Q: What is the target, and where does the binder sit on it?

A: It is a DUF2750 domain-containing protein from Flavobacteriales, possibly just one domain of it. The site combines two loop phenylalanines with nearby helices bearing both hydrophobic and charged side chains. All structures and binding effects here are calculated, and remain estimates until tested experimentally.

Q: The target sequence is: MPDFRLVSKSFIGLSELEEKILLVAQKRNNEIKKNVDEGGVEFEIVNSKTGFLISFSIYDKNEFLNTFKFNNNEYGCIIQINWSSKMSHEDIDNFMIPFIKEFGYYFPNIMVEHGEDNFITIEDYVNLNEE

The starting design, a 93-residue minibinder, is: NKKEELRAIRIKYAVKFLILVKENGLKVSEERIQKLIELAKGDPNDQANYMFEIQLEALKADEEKSEEEKQKIFAKGYDLFQEFMDEYMKAAQ

Structure prediction before any mutation:
């Protein structure tokens, strides 16, 4: 599945993330499902017209311990974003990108991990993908 | 009385955090402690983020603990901050 990571140097609690993900999904009339298991919390957002999905997989403490380093990657929040591999460029532009853009309005300090040690704002990510 | 319950939760977790710091031998300045007390009067997100910042700075500055020890302390702090926000958000409903 195609993916990227959203990261924040600041701590963001799961309840706040859930609240805003639900608000964006509601505003956009997307269906949403929360999955909770030993691997953490995942939110699946479904485009009701196409059946395509976006997932927000919130890193739990175990994933932090596996990837956290005090010197290089000191994040208080990491979210793995995945979406349906069959989505066309148009599906991405009309579903995934607008969703991420609206989510970003609630968390202006969240960055997109764009390559090794390179970070860009959600706004910049959106603009690059609209080209 | 919801206001008093929310305030009690903020104080409870500020105290739990300071105990965590002391029990693990982390060095935190009086200035940081005073600012935490001030932030505990307001937005829980600001408080949680500041506690995270204090812990991270103290762990980075520590020259005696192994990486494994630091990771265990970090994980305890992470659990504490999630517990704080979960309890606060439920009470705020």
């Amino acid at each position: 599945m195609p993916d990227f990571r959203l990261v924040s140097k600041s701590f963001i609690g799961l309840s706040e993330l859930e609240e805003k993900i639900l608000l964006v999904a509601q505003k956009r009339n997307n269906e949403i499902k929360k999955n909770v298991d030993e691997g953490g919390v995942e939110f699946e957002i479904v485009n009701s017209k196409t059946g395509f999905l976006i997932s927000f997989s919130i890193y739990d403490k175990n994933e932090f311990l596996n990837t956290f380093k005090f010197n290089n990657n000191e994040y208080g929040c990491i979210i793995q974003i995945n979406w349906s591999s069959k989505m066309s460029h148009e599906d991405i532009d009309n579903f995934m990108i607008p969703f991420i853009k609206e989510f970003g309005y609630y968390f202006p300090n969240i960055m997109v991990e764009h390559g090794e040690d390179n970070f860009i704002t959600i706004e910049d990510y959106v603009n690059l993908n609209e080209e | 009385n919801k206001k008093e319950e929310l305030r009690a939760i903020r104080i409870k977790y500020a105290v739990k955090f300071l105990i965590l710091v002391k029990e693990n031998g982390l060095k935190v300045s009086e200035e940081r402690i005073q600012k935490l007390i001030e932030l505990a009067k307001g937005d829980p997100n600001d408080q949680a983020n500041y506690m995270f910042e204090i812990q991270l700075e103290a762990l980075k500055a520590d020259e005696e603990k192994s990486e494994e020890e630091k990771q265990k302390i970090f994980a305890k702090g992470y659990d504490l901050f999630q517990e704080f926000m979960d309890e606060y958000m439920k009470a705020a409903q």

How do they meet?

A: The binder uses helices 3 and 4. Its A48, F52, Y78, F81 and Q82 surround target F11, while its L56, L59, K60, E67, K70 and F74 gather around target F70. Binder D79 forms a salt bridge with target K61.

Q: Each step mutates the working design, the best so far. What does A48→F/L56→F do?

A: Computed binding goes down sharply. These helix 3 residues originally touch target F11 and F70, respectively, and with both enlarged the binder has no reliable placement. Crowding is plausible, but neither mutation can be blamed alone.

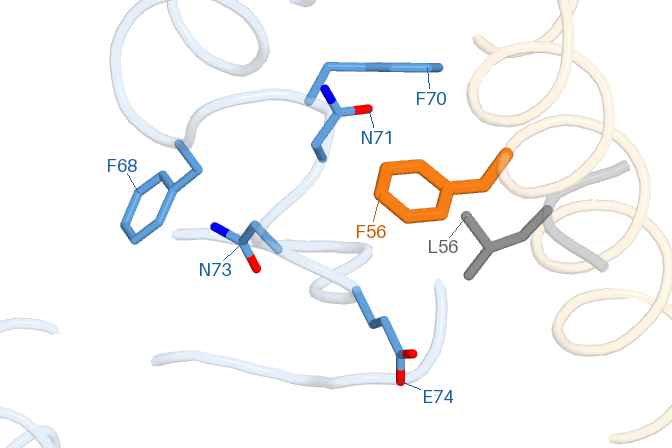
L56→F is shown near target F68, F70 and N73, with the old side chain gray, the new one orange and target residues blue. Throughout, dashed lines are the polar contacts of just the one model drawn; some don't hold up in repeat predictions, and the text doesn't count them.

Q: What about N49→Q?

A: It scores level with the working design and is not kept. Either amide, projecting from helix 3, rests against target S10 and hydrogen-bonds to the backbone of target F11, so the extra length seems to add nothing.

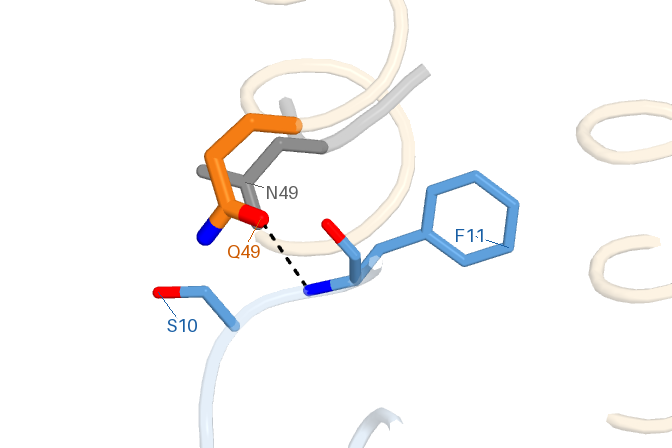
N49→Q is shown with target S10 and F11.

Q: And L56→N/F81→L?

A: Computed binding is about unchanged, so the starting design stays. On helix 3, N56 only grazes target F70, which the leucine lay against. On helix 4, L81 maintains the contact with target F11. Neither original side chain appears essential.

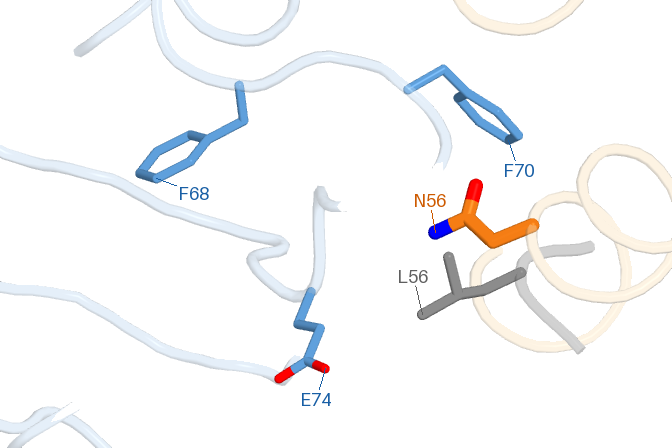
L56→N appears beside target F68, F70 and E74.

Q: How does F52→L fare?

A: It is a far poorer predicted binder. F52, on helix 3, lies against target F11 and G76, and the leucine variant cannot be placed with confidence. Leucine is also hydrophobic, so the ring's size and flat shape probably matter.

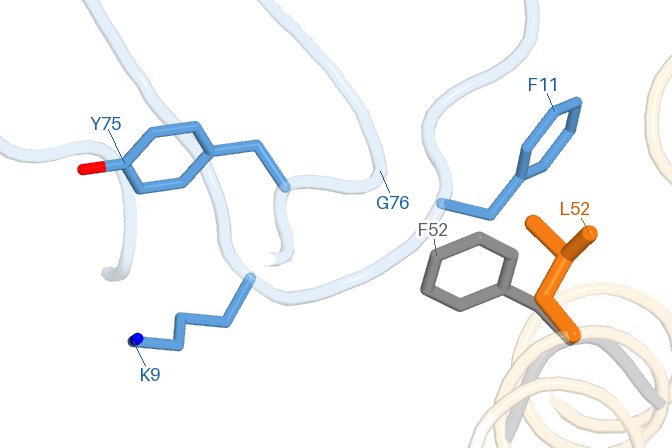
F52→L is overlaid on the earlier pose, with target K9, F11, Y75 and G76.

Q: What happens with Q82→L/M89→E?

A: The calculation strongly disfavors this helix 4 pair. Q82 touches target F11 and hydrogen-bonds to the backbone of target L14, while M89 touches target S15. Leucine's side chain cannot make that bond, but with two mutations and no dependable new structure, the cause is uncertain.

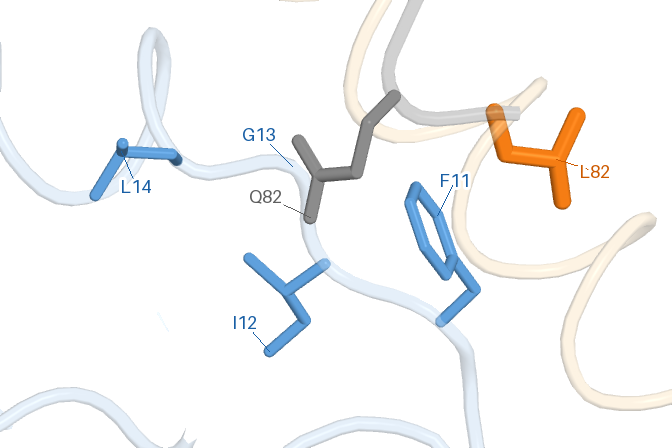
Q82→L is overlaid on the earlier pose, with target F11, I12, G13 and L14.

Q: And Q82→N?

A: This is a better predicted binder and becomes the working design. The shorter amide keeps both the contact with target F11 and the bond to target L14, and binder M89 now reaches target E19. Helix 4 may settle more comfortably around the shorter link.

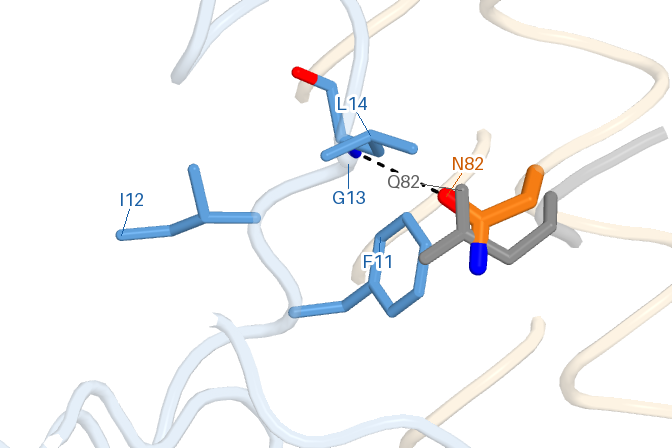
Q82→N is shown with target F11, I12, G13 and L14.

Q: What does N45→R/A48→Y do?

A: It is expected to reduce affinity greatly. On helix 3, N45 only brushes target E16, and A48 sits against target F11. No clear binding arrangement emerges afterward. Arginine could in principle suit the glutamate, while tyrosine may be too bulky, but this step does not separate them.

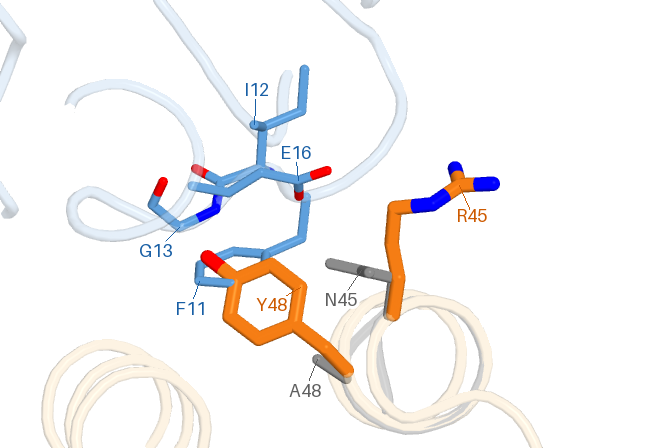
N45→R/A48→Y is overlaid on the earlier pose, near target F11 and E16.

Q: How about F74→M/D86→L?

A: It scores below the working design. On helix 4, F74 contacts target L65 and F70, and D86 hydrogen-bonds to target S15. The variant's placement is uncertain, and losing the ring, the bond or both could be responsible.

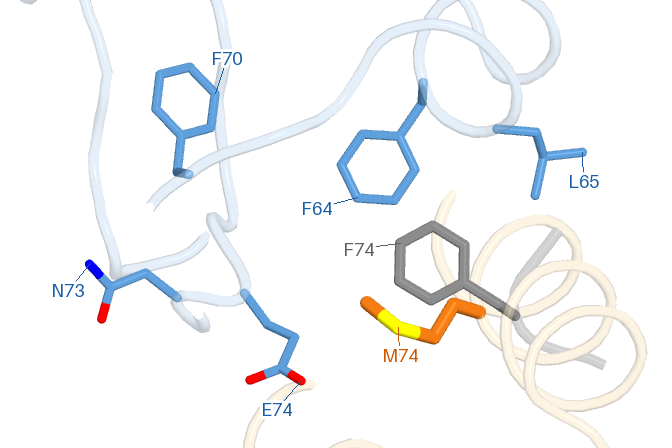
F74→M appears near target F64, L65 and F70.

Q: And K60→L/F74→K?

A: Computed binding falls steeply, leaving no trustworthy pose. Binder K60, on helix 3, lies along target F70 and N71 and hydrogen-bonds to the backbone of target N73. Leucine removes that donor, while lysine at binder position 74 brings charge to a hydrophobic patch. Either could be costly.

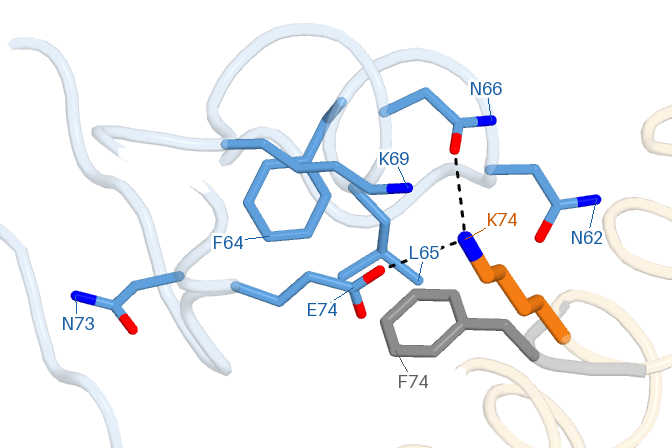
F74→K is shown with target residues including F64, L65 and K69.

Q: What does A48→L do by itself?

A: It makes a poorer predicted binder. Leucine still touches target F11, but binder E67 and A75 lose their packing with target F70 and K61, respectively. Gains elsewhere, including a hydrogen bond from binder Y78 to the backbone of target Y59, do not compensate. Extra bulk may shift the binder, which fits all three larger replacements at position 48.

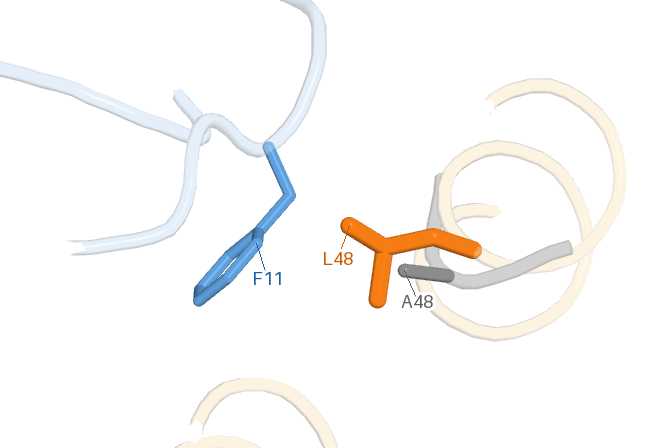
A48→L is shown beside target F11.

Q: What about F74→P?

A: The calculation heavily disfavors it and gives no convincing complex. Proline removes the ring that meets target L65 and F70, and probably distorts helix 4 because it lacks a backbone hydrogen-bond donor.

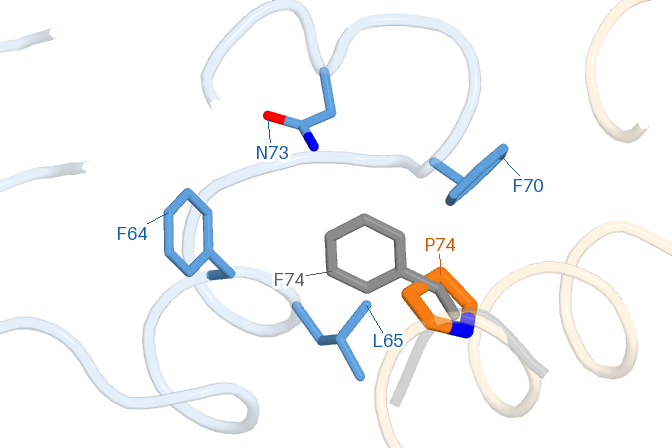
F74→P is overlaid on the earlier pose, with target F64, L65, F70 and N73.

Q: How does Y78→Q fare?

A: It scores far below the working design. From helix 4, Y78 spans target F11, K61 and F64, linking a loop and a helix of the site. The new contacts cannot be assigned reliably, but glutamine presumably cannot replace that broad aromatic surface.

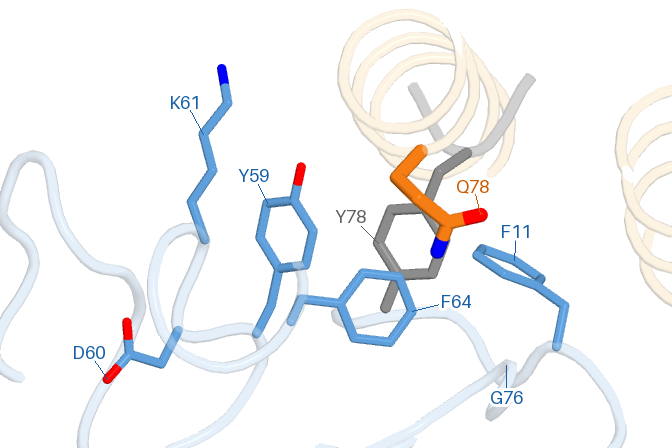
Y78→Q appears among target F11, Y59, K61 and F64.

Q: And L59→Y/F74→M?

A: Computed binding goes down. Both binder positions originally touch target F70, with F74 also meeting target L65, but the replacements contact target F68 instead. Binder L56 leaves target F70 too, and binder K60 and E67 lose hydrogen bonds to the target backbone. This rearranged fit appears less suitable, though neither mutation is isolated.

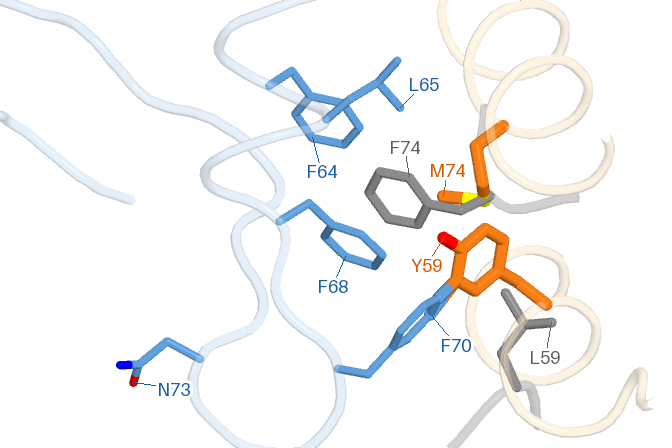
L59→Y/F74→M is shown near target L65, F68 and F70.

Q: What happens with E67→Y/A75→Y?

A: The pair is expected to reduce affinity sharply. On helix 4, E67 touches target F70 and hydrogen-bonds to its backbone, while A75 sits against target K61. Two large rings may not fit here, but the modelled complex is too uncertain to tell.

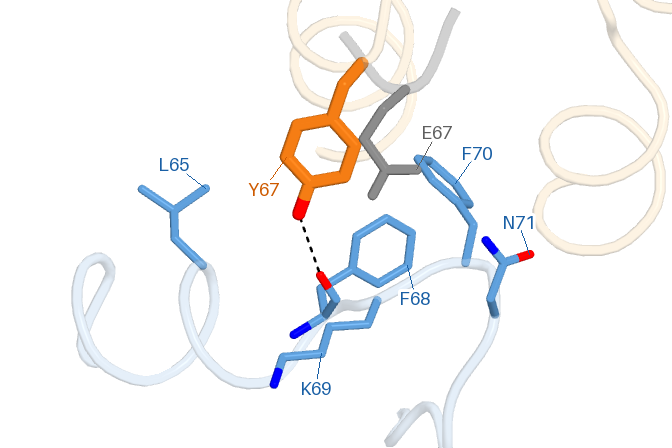
E67→Y appears near target L65, F70 and N71.

Q: How about M89→R?

A: It is disfavored by the calculation. Binder M89 lies against target S15, E16 and E19. Arginine keeps the first two contacts and forms a salt bridge with the third, which looks attractive, so the contacts do not explain the decline.

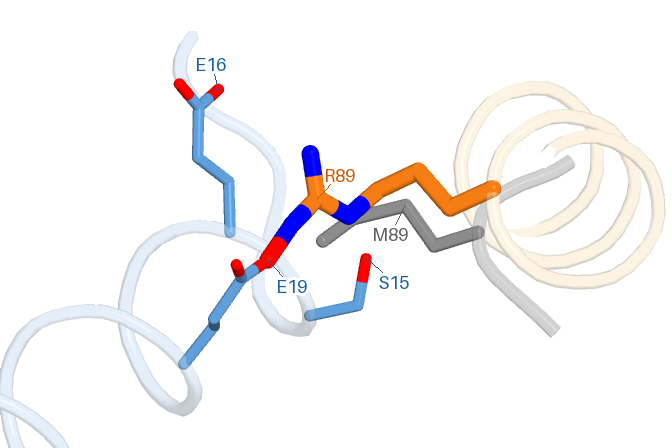
M89→R is shown with target S15, E16 and E19.

Q: And A75→E?

A: It scores below the working design. Alanine rests against target K61, whereas glutamate only skims target K61 and L65, forming no salt bridge. Binder N82 gains contact with target L14, but apparently that does not offset losing the small side chain's close fit.

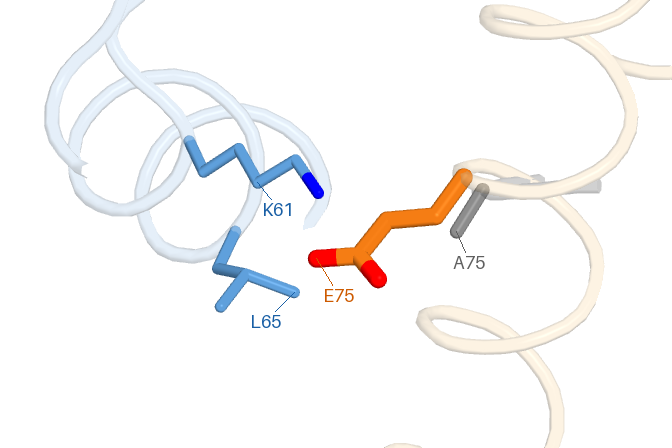
A75→E appears beside target K61 and L65.

Q: What does D79→P do?

A: It gives a much poorer predicted binder, with no well-defined pose. Binder D79 both touches target K61 and pairs with its charge. Proline removes that pairing and likely disrupts helix 4, and the two effects cannot be separated.

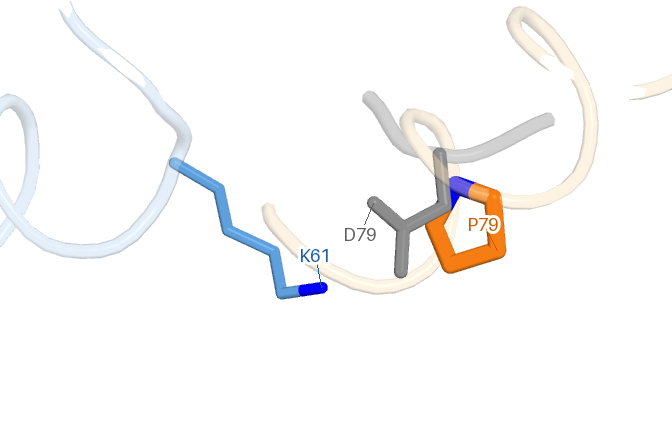
D79→P is overlaid on the earlier pose beside target K61.

Q: What about N45→S/K76→E?

A: This pair is expected to enhance affinity greatly, and it becomes the working design. On helix 3, S45 hydrogen-bonds to target E16, which asparagine hardly reached. Position 76, on helix 4, has no steady target contact before or after. Elsewhere, binder Q71 gains target F70 and binder F74 gains target F64, while target F70 loses its contact with binder L56 and its backbone bond to binder E67. The serine hydroxyl is a tempting explanation, but the charge reversal could contribute indirectly, so the credit belongs to the pair.

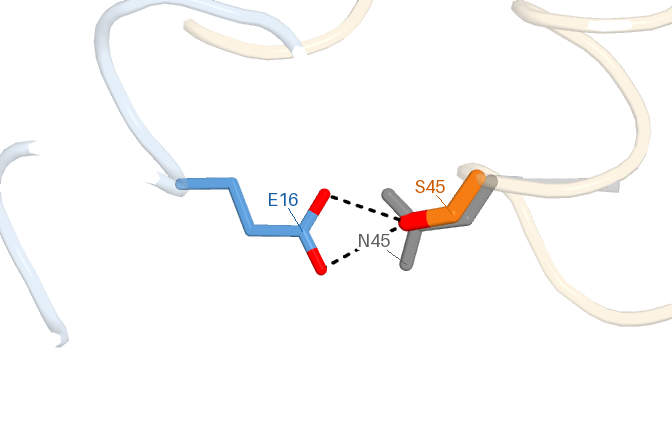
N45→S is shown with target E16.

Q: Which design is best overall?

A: The one carrying N45→S/K76→E/Q82→N, a far better predicted binder than the start, with a confidently modelled interface. Its sequence is: NKKEELRAIRIKYAVKFLILVKENGLKVSEERIQKLIELAKGDPSDQANYMFEIQLEALKADEEKSEEEKQKIFAEGYDLFNEFMDEYMKAAQ

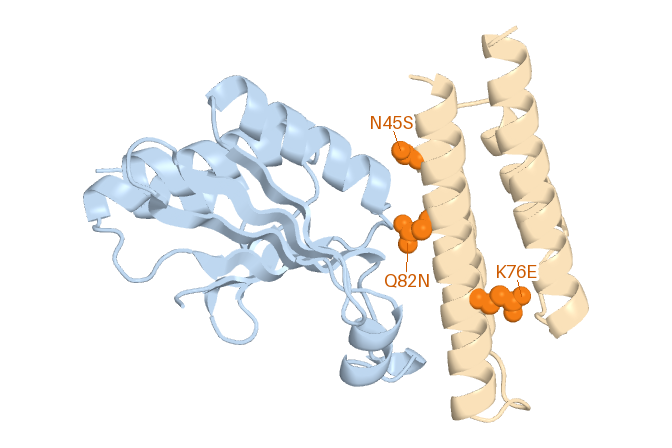
The final complex shows the target in pale blue and the binder in pale orange, with the N45→S/K76→E/Q82→N side chains as orange spheres.

Q: What does this target want from a binder?

A: The predictions favor an aromatic core: binder F52 against target F11, binder Y78 across target F11, K61 and F64, and probably binder F74 against target F64, L65 and F70. The case for F74 is less clean, since its replacements involve proline or a second mutation. Alanine is favored at binder positions 48 and 75, while 56 and 81 tolerate some change.

Around that core, they favor short polar side chains: binder N82 for the backbone of target L14, and binder S45, introduced together with E76, for target E16. The best design also retains binder D79 for target K61, hydrogen bonds from binder N49, K60 and D86, and methionine rather than arginine at 89. They disfavor removing the core rings, enlarging the two alanines and putting proline in helix 4, and an opposite charge nearby is not enough to make a charged replacement favorable.